# Fitting a minibinder to a charged helical face of corrinoid adenosyltransferase

How does a small protein grip a surface crowded with charges of both signs? The site on this corrinoid adenosyltransferase, from the Parcubacteria group, is mostly helical, with lysines and glutamates surrounding a few small or nonpolar residues. A binder must cover that patch while making up for the water it strips from the charged groups.

The target sequence is: MALFYTGKGDKGKSKVGKKQMDKGSFEAELLGMLDELNSLLGLIKSQKELPKDLRKHLGGVQEKIFIIQAHIAALIFKGKESARITKGHIKELEAIIEALEKEIEPAKKFVISGEHEVSAWLDYARAVTRKVEREVVRFKKKKEVSPETVAFLNRLSSFLFALARSEMKKSGKKEKHPKYK

The starting design, a 75-residue minibinder, is: QRKYTNEEVIDYMERKVGNEELKRELTKAMREILEEIESGKVSEEEGIENAESFLRSAEPFLGKEAVDKLLEMVR

Computed backbone of the complex, before any changes:
């Protein structure tokens, strides 16, 4: 989301109407992390020969990240938003997770990422999602972030985990687990 | 009175998903949404919004034509 340009001539601030945002603020950082997550999903989605179903899943998630970005921006700038994450969005994500879990064995051990490229990117996106979730929860202490937004991000990390495991299974490569040597 | 029953919505949706596991989970979730409306657990307005959000999110698996029809059916 490129809602705001930083104005040149001051220290990384821009004006949109009469609103300003300090680029070094927590709010700017949070919006930046959401943009980073969306971009990472786009990077994964753009991989050559990416499975069609995975591309569809990632595109769908990107749409929800835009909704979340708009919600967070509305809270920061006291604006309006045309959409929010709903329980319907969450239920659909949960349904897909359940379907994926029927195709894979639940992980009973930690997984060492890196045996398959697309799966490793999904593992990375999961880690970024968990970071975003923590920062949104921190932001919620100051602003009325919808409970559905937090719930969706929580489910999103589980979703990316399930996708990563599904891609590993499809690859035929074996998962590796830490031995704590 | 609604033009389509919950059963009619679910039956139509089931015919549009080819993957058996995904079909089972998507229809289970949609049935739960519809039942929340019917039982009054959520307002009709909120329940319809949830149904619409669910269906639009599932478009990659249902296809645009099916989603458009299902949206008509739940409204």
């Amino acid at each position: 989301m490129a809602l705001f340009y930083t104005g040149k001539g001051d220290k990384g601030k821009s004006k949109v109407g009469k609103k300003q945002m300090d680029k070094g603020s927590f709010e700017a950082e949070l919006l930046g992390m959401l943009d980073e997550l969306n971009s990472l999903l786009g990077l994964i989605k753009s991989q050559k020969e990416l499975p069609k179903d995975l591309r569809k899943h990632l595109g769908g998630v990107q749409e929800k990240i835009f909704i979340i970005q708009a919600h967070i921006a509305a809270l920061i700038f006291k604006g309006k938003e045309s959409a929010r994450i709903t329980k319907g969005h969450i239920k659909e994500l949960e349904a897909i997770i359940e379907a994926l879990e029927k195709e894979i064995e639940p992980a009973k051990k930690f997984v060492i990422s890196g045996e398959h490229e697309v799966s490793a990117w999904l593992d990375y996106a999961r880690a970024v999602t968990r970071k975003v979730e923590r920062e949104v929860v921190r932001f919620k202490k100051k602003k009325e972030v919808s409970p559905e937004t937090v719930a969706f991000l929580n489910r999103l990390s589980s979703f990316l985990f399930a996708l990563a495991r599904s891609e590993m299974k499809k690859s035929g490569k074996k998962e590796k687990h830490p031995k704590y040597k | 009175q609604r033009k389509y029953t919950n059963e009619e919505v679910i039956d139509y949706m089931e015919r549009k998903v080819g993957n058996e596991e995904l079909k089972r989970e998507l229809t289970k979730a949609m049935r739960e949404i519809l039942e929340e409306i019917e039982s009054g657990k959520v307002s009709e307005e909120e329940g319809i919004e949830n149904a619409e959000s669910f269906l639009r999110s599932a478009e990659p698996f249902l296809g645009k034509e099916a989603v458009d029809k299902l949206l008509e059916m739940v409204r």

Every structure and binding outcome here comes from computation, and none has been measured in an experiment. The binder meets the target mainly with its second and third helices. Each trial makes its swaps in the best design so far, always on the binder.

## 1. E36D

Does the E36D variant lose predicted affinity for the target? Yes, a great deal. Binder E36, on the second helix, only grazes target K91, yet the variant cannot be placed on the target with confidence. Aspartate keeps the charge but is shorter and less suited to helices. Either difference may matter, though so light a contact hardly explains the loss.

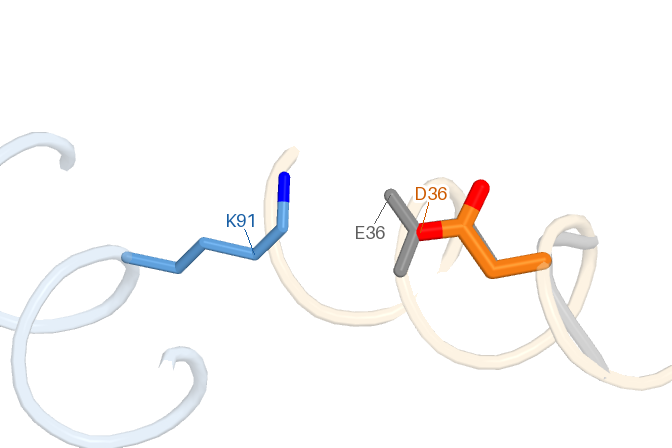
E36D near target K91, overlaid on the earlier pose, with the old side chain gray, the new one orange and target residues blue. In every panel, a dashed line is a polar contact in that particular model; the discussion ignores those that don't recur across predictions.

## 2. E36L

Does E36L gain or lose affinity in the prediction? It loses heavily, and again no reliable complex emerges. Leucine suits a helix but offers target K91 no charge. With both replacements failing, the position may need length and negative charge together. E36 stays.

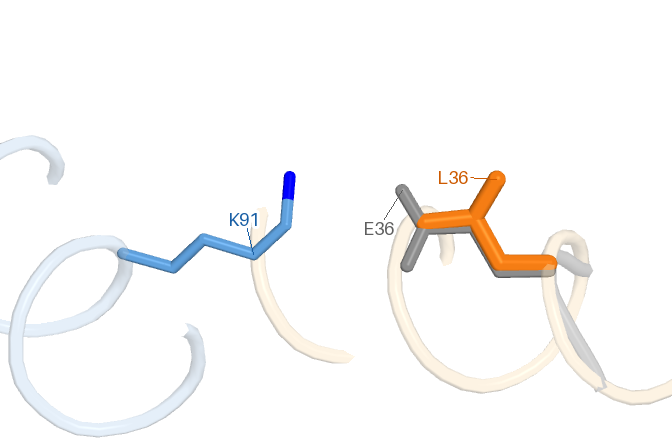
E36L beside target K91, with the variant laid onto the earlier pose.

## 3. E49M

How does E49M change affinity? It probably leaves it about where it was. Binder E49, on the third helix, rests against target T86 in a loop, and methionine does the same. That contact apparently needs no carboxylate. With nothing gained, the starting design remains the best so far.

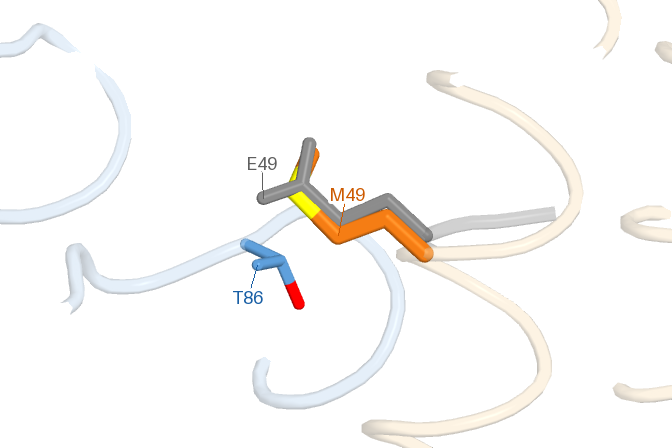
E49M next to target T86.

## 4. E49W and P60Y

Does the variant with E49W and P60Y outperform the best design so far? No, it is predicted to bind far worse. Binder E49 lies against target T86 and binder P60 against target K56; with large aromatics at both third-helix positions, the binding mode becomes uncertain. Crowding is plausible, as is a backbone change on losing proline, but neither swap can be blamed alone.

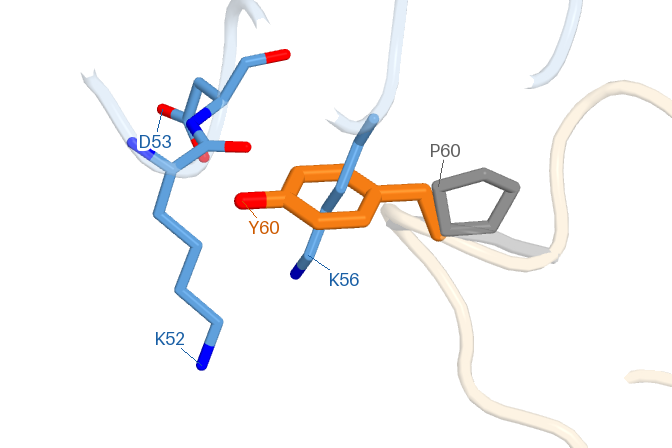
P60Y overlaid on the earlier pose, with target K52, D53 and K56.

## 5. E21R and R24K

What is the binding outcome of E21R with R24K? A predicted improvement. On the second helix, binder E21 touches target A99 and K102, and arginine keeps those contacts while also reaching target E103. Removing a negative charge near that glutamate may help. Binder position 24 has no steady contact before or after, but the swaps are not tested separately. Both are carried forward.

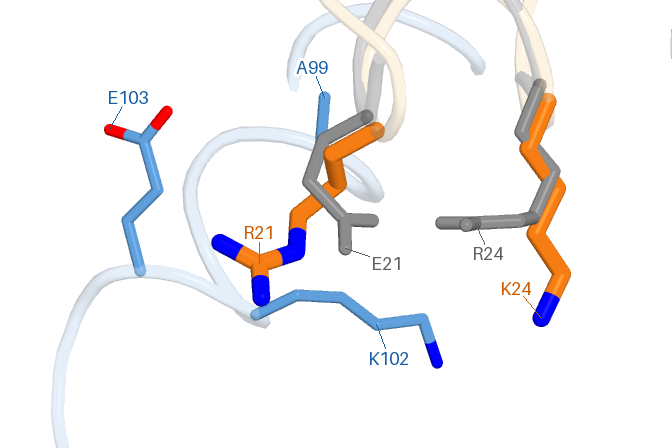
E21R and R24K, shown with target A99, K102 and E103.

## 6. R21Y and F61L

True or false: R21Y with F61L would cost the binder some of its predicted binding? True, and the cost is large, with no dependable pose remaining. Binder R21 lies along target A99, K102 and E103, while binder F61, on the third helix, covers target H57 and I96. Tyrosine may fit poorly among the charges, or leucine may cover too little surface. The pair is dropped.

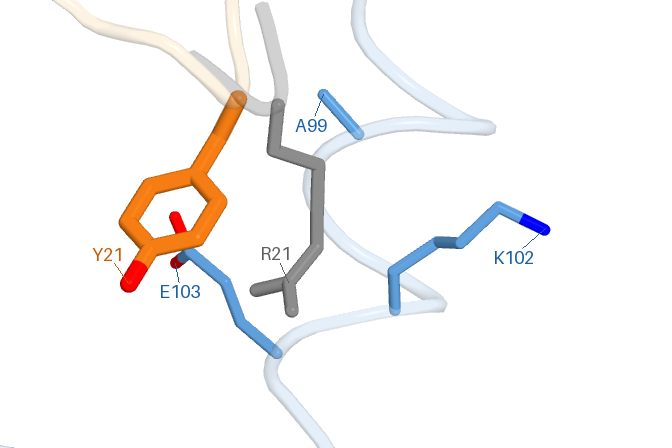
R21Y laid onto the earlier pose, beside target A99, K102 and E103.

## 7. N50Q and A58N

Does the variant with N50Q and A58N lose affinity? Yes, the predicted loss is severe. On the third helix, binder N50 leans on target K87 and binder A58 just brushes target E92. Both replacements are larger, and asparagine is a poorer helix former than alanine. The variant finds no convincing placement, so the cause is unresolved and neither swap is kept.

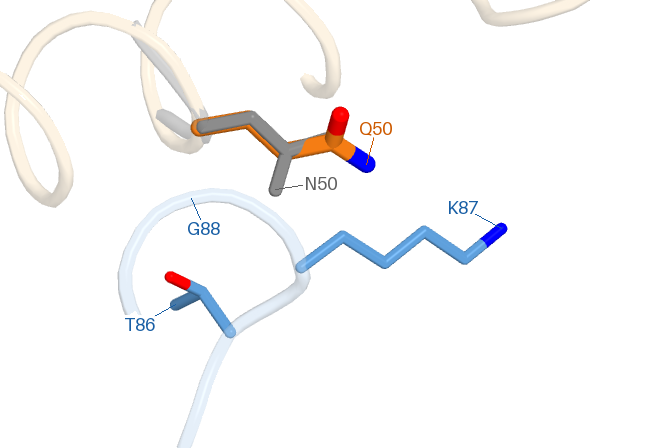
N50Q with target T86, K87 and G88, superimposed on the earlier pose.

## 8. E25K

Would you expect E25K to gain or lose affinity? The prediction is a large loss. Binder E25, on the second helix, lies across target A95, E98 and A99, close to the like charge of E98. Lysine looks like a remedy, yet it leaves the complex poorly defined. Target K102 is also nearby, so reversing the charge may create a worse repulsion than it relieves.

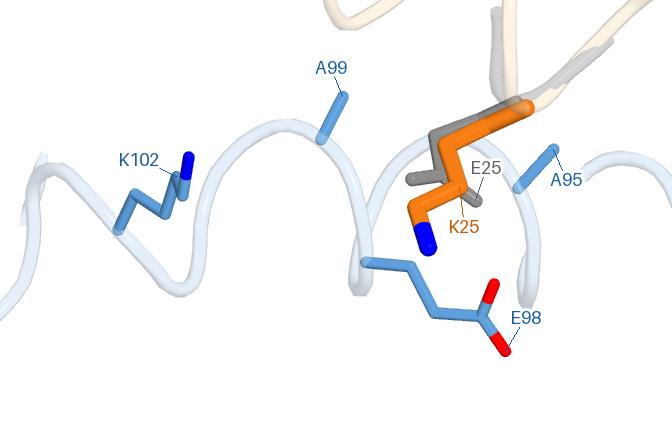
E25K among target A95, E98, A99 and K102.

## 9. E25N and A29K

How do E25N and A29K together change affinity? They probably lower it sharply, and no trustworthy pose is found. Asparagine removes both the charge and some of the length that binder E25 lays over target A95, E98 and A99. One turn along, binder A29 lightly touches target K91 and A95, where lysine could bring crowding and repulsion. Either swap could be responsible, and both are discarded.

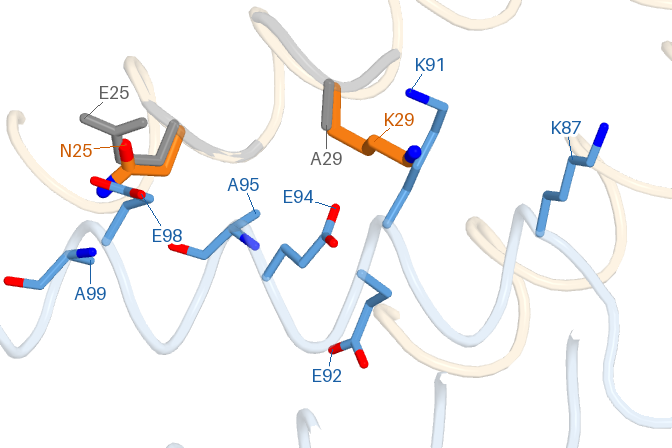
E25N and A29K overlaid on the earlier pose, with target K87, K91, E92, E94, A95, E98 and A99.

## 10. R21N

Does R21N outperform the best design so far? Yes, it is predicted to bind better. Asparagine keeps arginine's contacts with target A99 and K102 but gives up target E103, which now hydrogen-bonds to binder N19 in the preceding loop. Binder L22 also gains contact with target A99. Positive charge is evidently unnecessary at position 21, and a short neutral side chain may let its neighbors settle closer. N21 is carried forward.

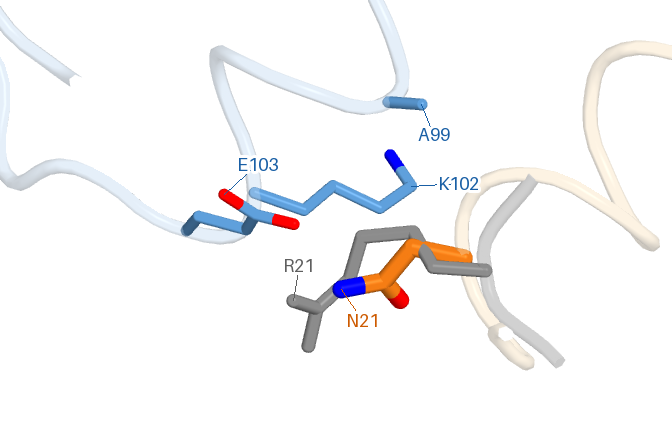
R21N alongside target A99, K102 and E103.

## 11. N19S and N50H

What happens to binding with N19S and N50H? A steep predicted reduction, with the binder's position left in doubt. Serine may be too short to keep binder N19's hydrogen bond to target E103. Histidine puts a ring where binder N50 skims target T86, K87 and G88. The two effects cannot be separated, and both asparagines stay.

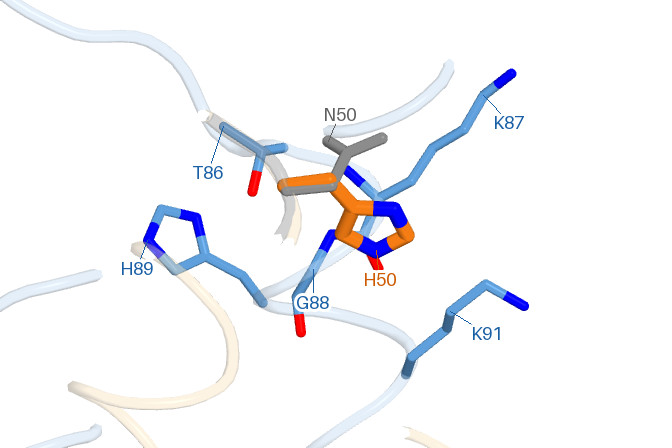
N50H on the earlier pose, near target T86, K87, G88, H89 and K91.

## 12. E25K with N21 in place

True or false: E25K would cost this newer design some binding? True, the predicted loss is again large, and no credible complex forms. Binder E25 still lies over target A95, E98 and A99, and here it also makes a salt bridge with target K102. That supports the inference that its attraction to the lysine outweighs its repulsion from E98.

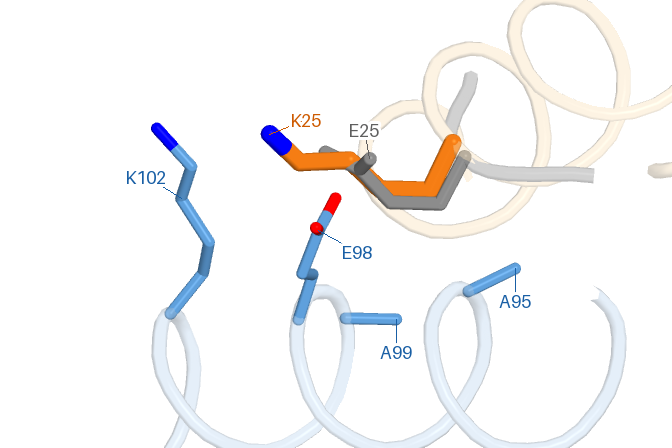
E25K in the N21 design, with target A95, E98, A99 and K102.

## 13. N50W

Does the N50W variant lose affinity? Yes, predicted binding falls drastically. Binder N50 has only glancing contact with target T86, K87 and G88, but tryptophan leaves the docking uncertain. Light contact need not mean spare room. Every larger residue tried here belongs to a failing variant, which suggests a tight space, though only tryptophan is tested alone.

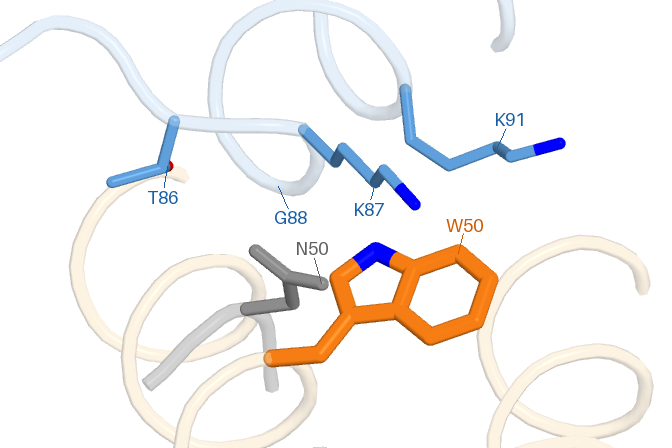
N50W beside target T86, K87, G88 and K91.

## 14. F54M and A58L

Does the variant with F54M and A58L gain or lose affinity? Neither; the prediction is about the same. On the third helix, methionine keeps binder F54's contacts with target G88 and E92 but loses K91, while leucine meets E92 more fully than binder A58 does.

The neighbors adjust too. Binder S57 trades packing against target E92 for a hydrogen bond to it, and binder P60 gains a backbone hydrogen bond to target K56. Binder F61 exchanges target I96 for D53, and binder S53 loses target G88. Gains and losses seem to cancel, and the swaps are not kept.

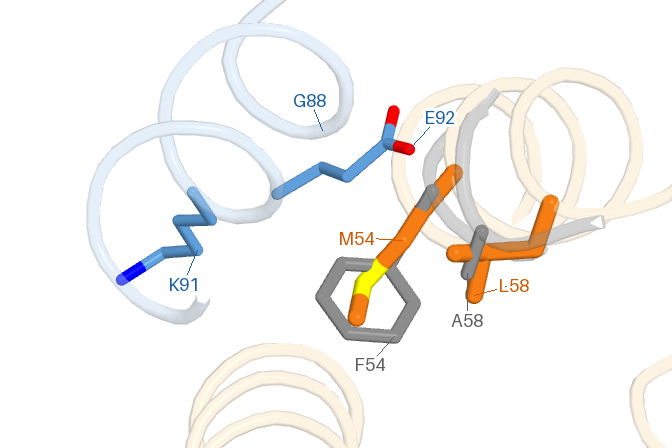
F54M and A58L with target G88, K91 and E92.

## 15. E49K

How does E49K change affinity? It probably lowers it. Lysine touches target T86 just as glutamate does, so the contacts do not explain the loss. Since neutral methionine is tolerated, the likelier trouble is added positive charge near target lysines such as K87. E49 stays.

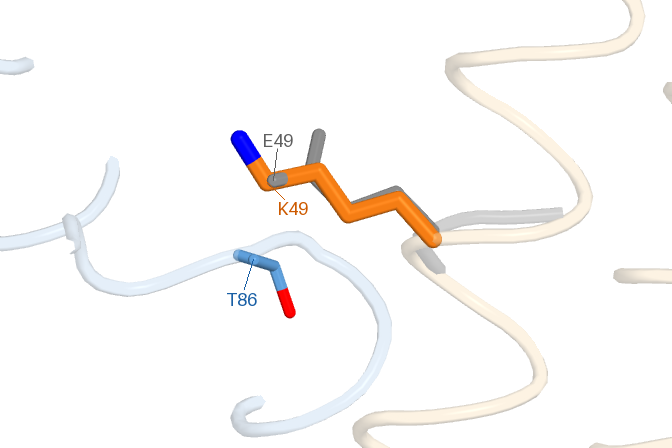
E49K next to target T86.

## 16. L26Y

Does L26Y outperform the best design so far? Yes, its predicted binding is better. Binder L26, on the second helix, scarcely reaches target A95. Tyrosine lies against target E92, A95 and I96 and hydrogen-bonds to E92. Its ring and hydroxyl appear well matched to a nonpolar patch with an acidic edge.

Elsewhere, binder N19 moves its hydrogen bond from target E103 to D53, and binder N21 leaves target A99 and K102 to hydrogen-bond with E103. Binder P60 gains a backbone hydrogen bond to target K56. The swap is kept.

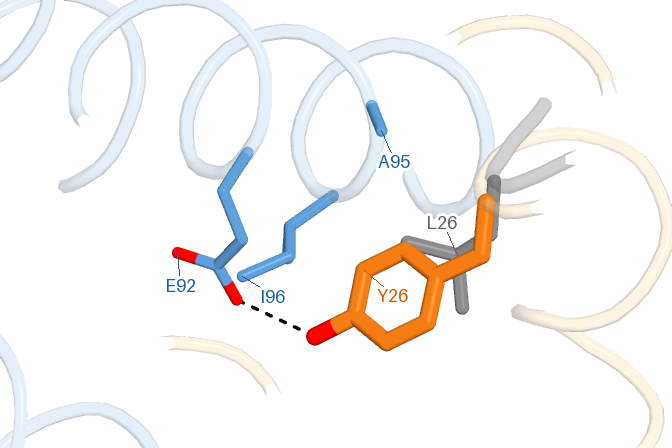
L26Y with target E92, A95 and I96.

## What does this target want from a binder?

The best design overall carries E21N, R24K and L26Y. It is predicted to bind far better than the start, with a confidently modelled interface.

Its sequence is: QRKYTNEEVIDYMERKVGNENLKKEYTKAMREILEEIESGKVSEEEGIENAESFLRSAEPFLGKEAVDKLLEMVR

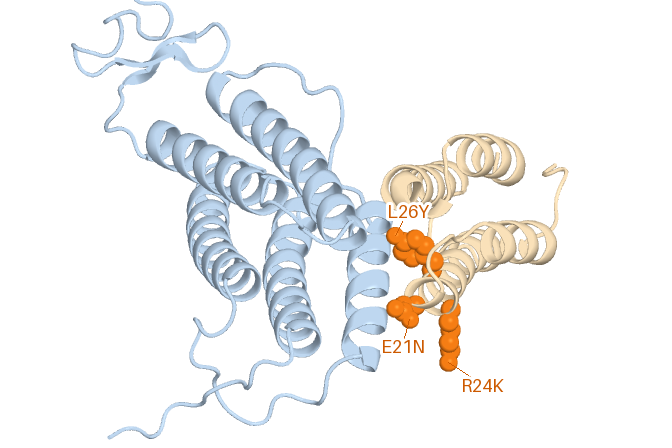
The final complex, with the target pale blue, the binder pale orange and the side chains that differ from the start as orange spheres.

The predictions favor a nonpolar and aromatic center. Binder L22 and Y26 cover target I96, with the tyrosine also reaching A95 and hydrogen-bonding to E92. Binder F54 lies over target G88, K91 and E92, and binder F61 over target D53, K56 and H57. Methionine at 54 is tolerated alongside leucine at 58.

Around that center, they favor glutamates facing the target's lysines: binder E25 with K102, binder E32 and E36 with K91, and binder E46 with K87. Swaps test this only at 25 and 36. Small polar side chains complete the fit, with binder N19 and N21 hydrogen-bonding to target D53 and E103, and binder S53 and S57 to target T86 and K64.

The predictions argue against lysine at binder positions 25 and 49, a shorter or uncharged residue at 36, and bulk at 50. Above all, they favor side chains that suit their whole neighborhood, since even a faint contact or an apparent charge clash can belong to a residue worth keeping.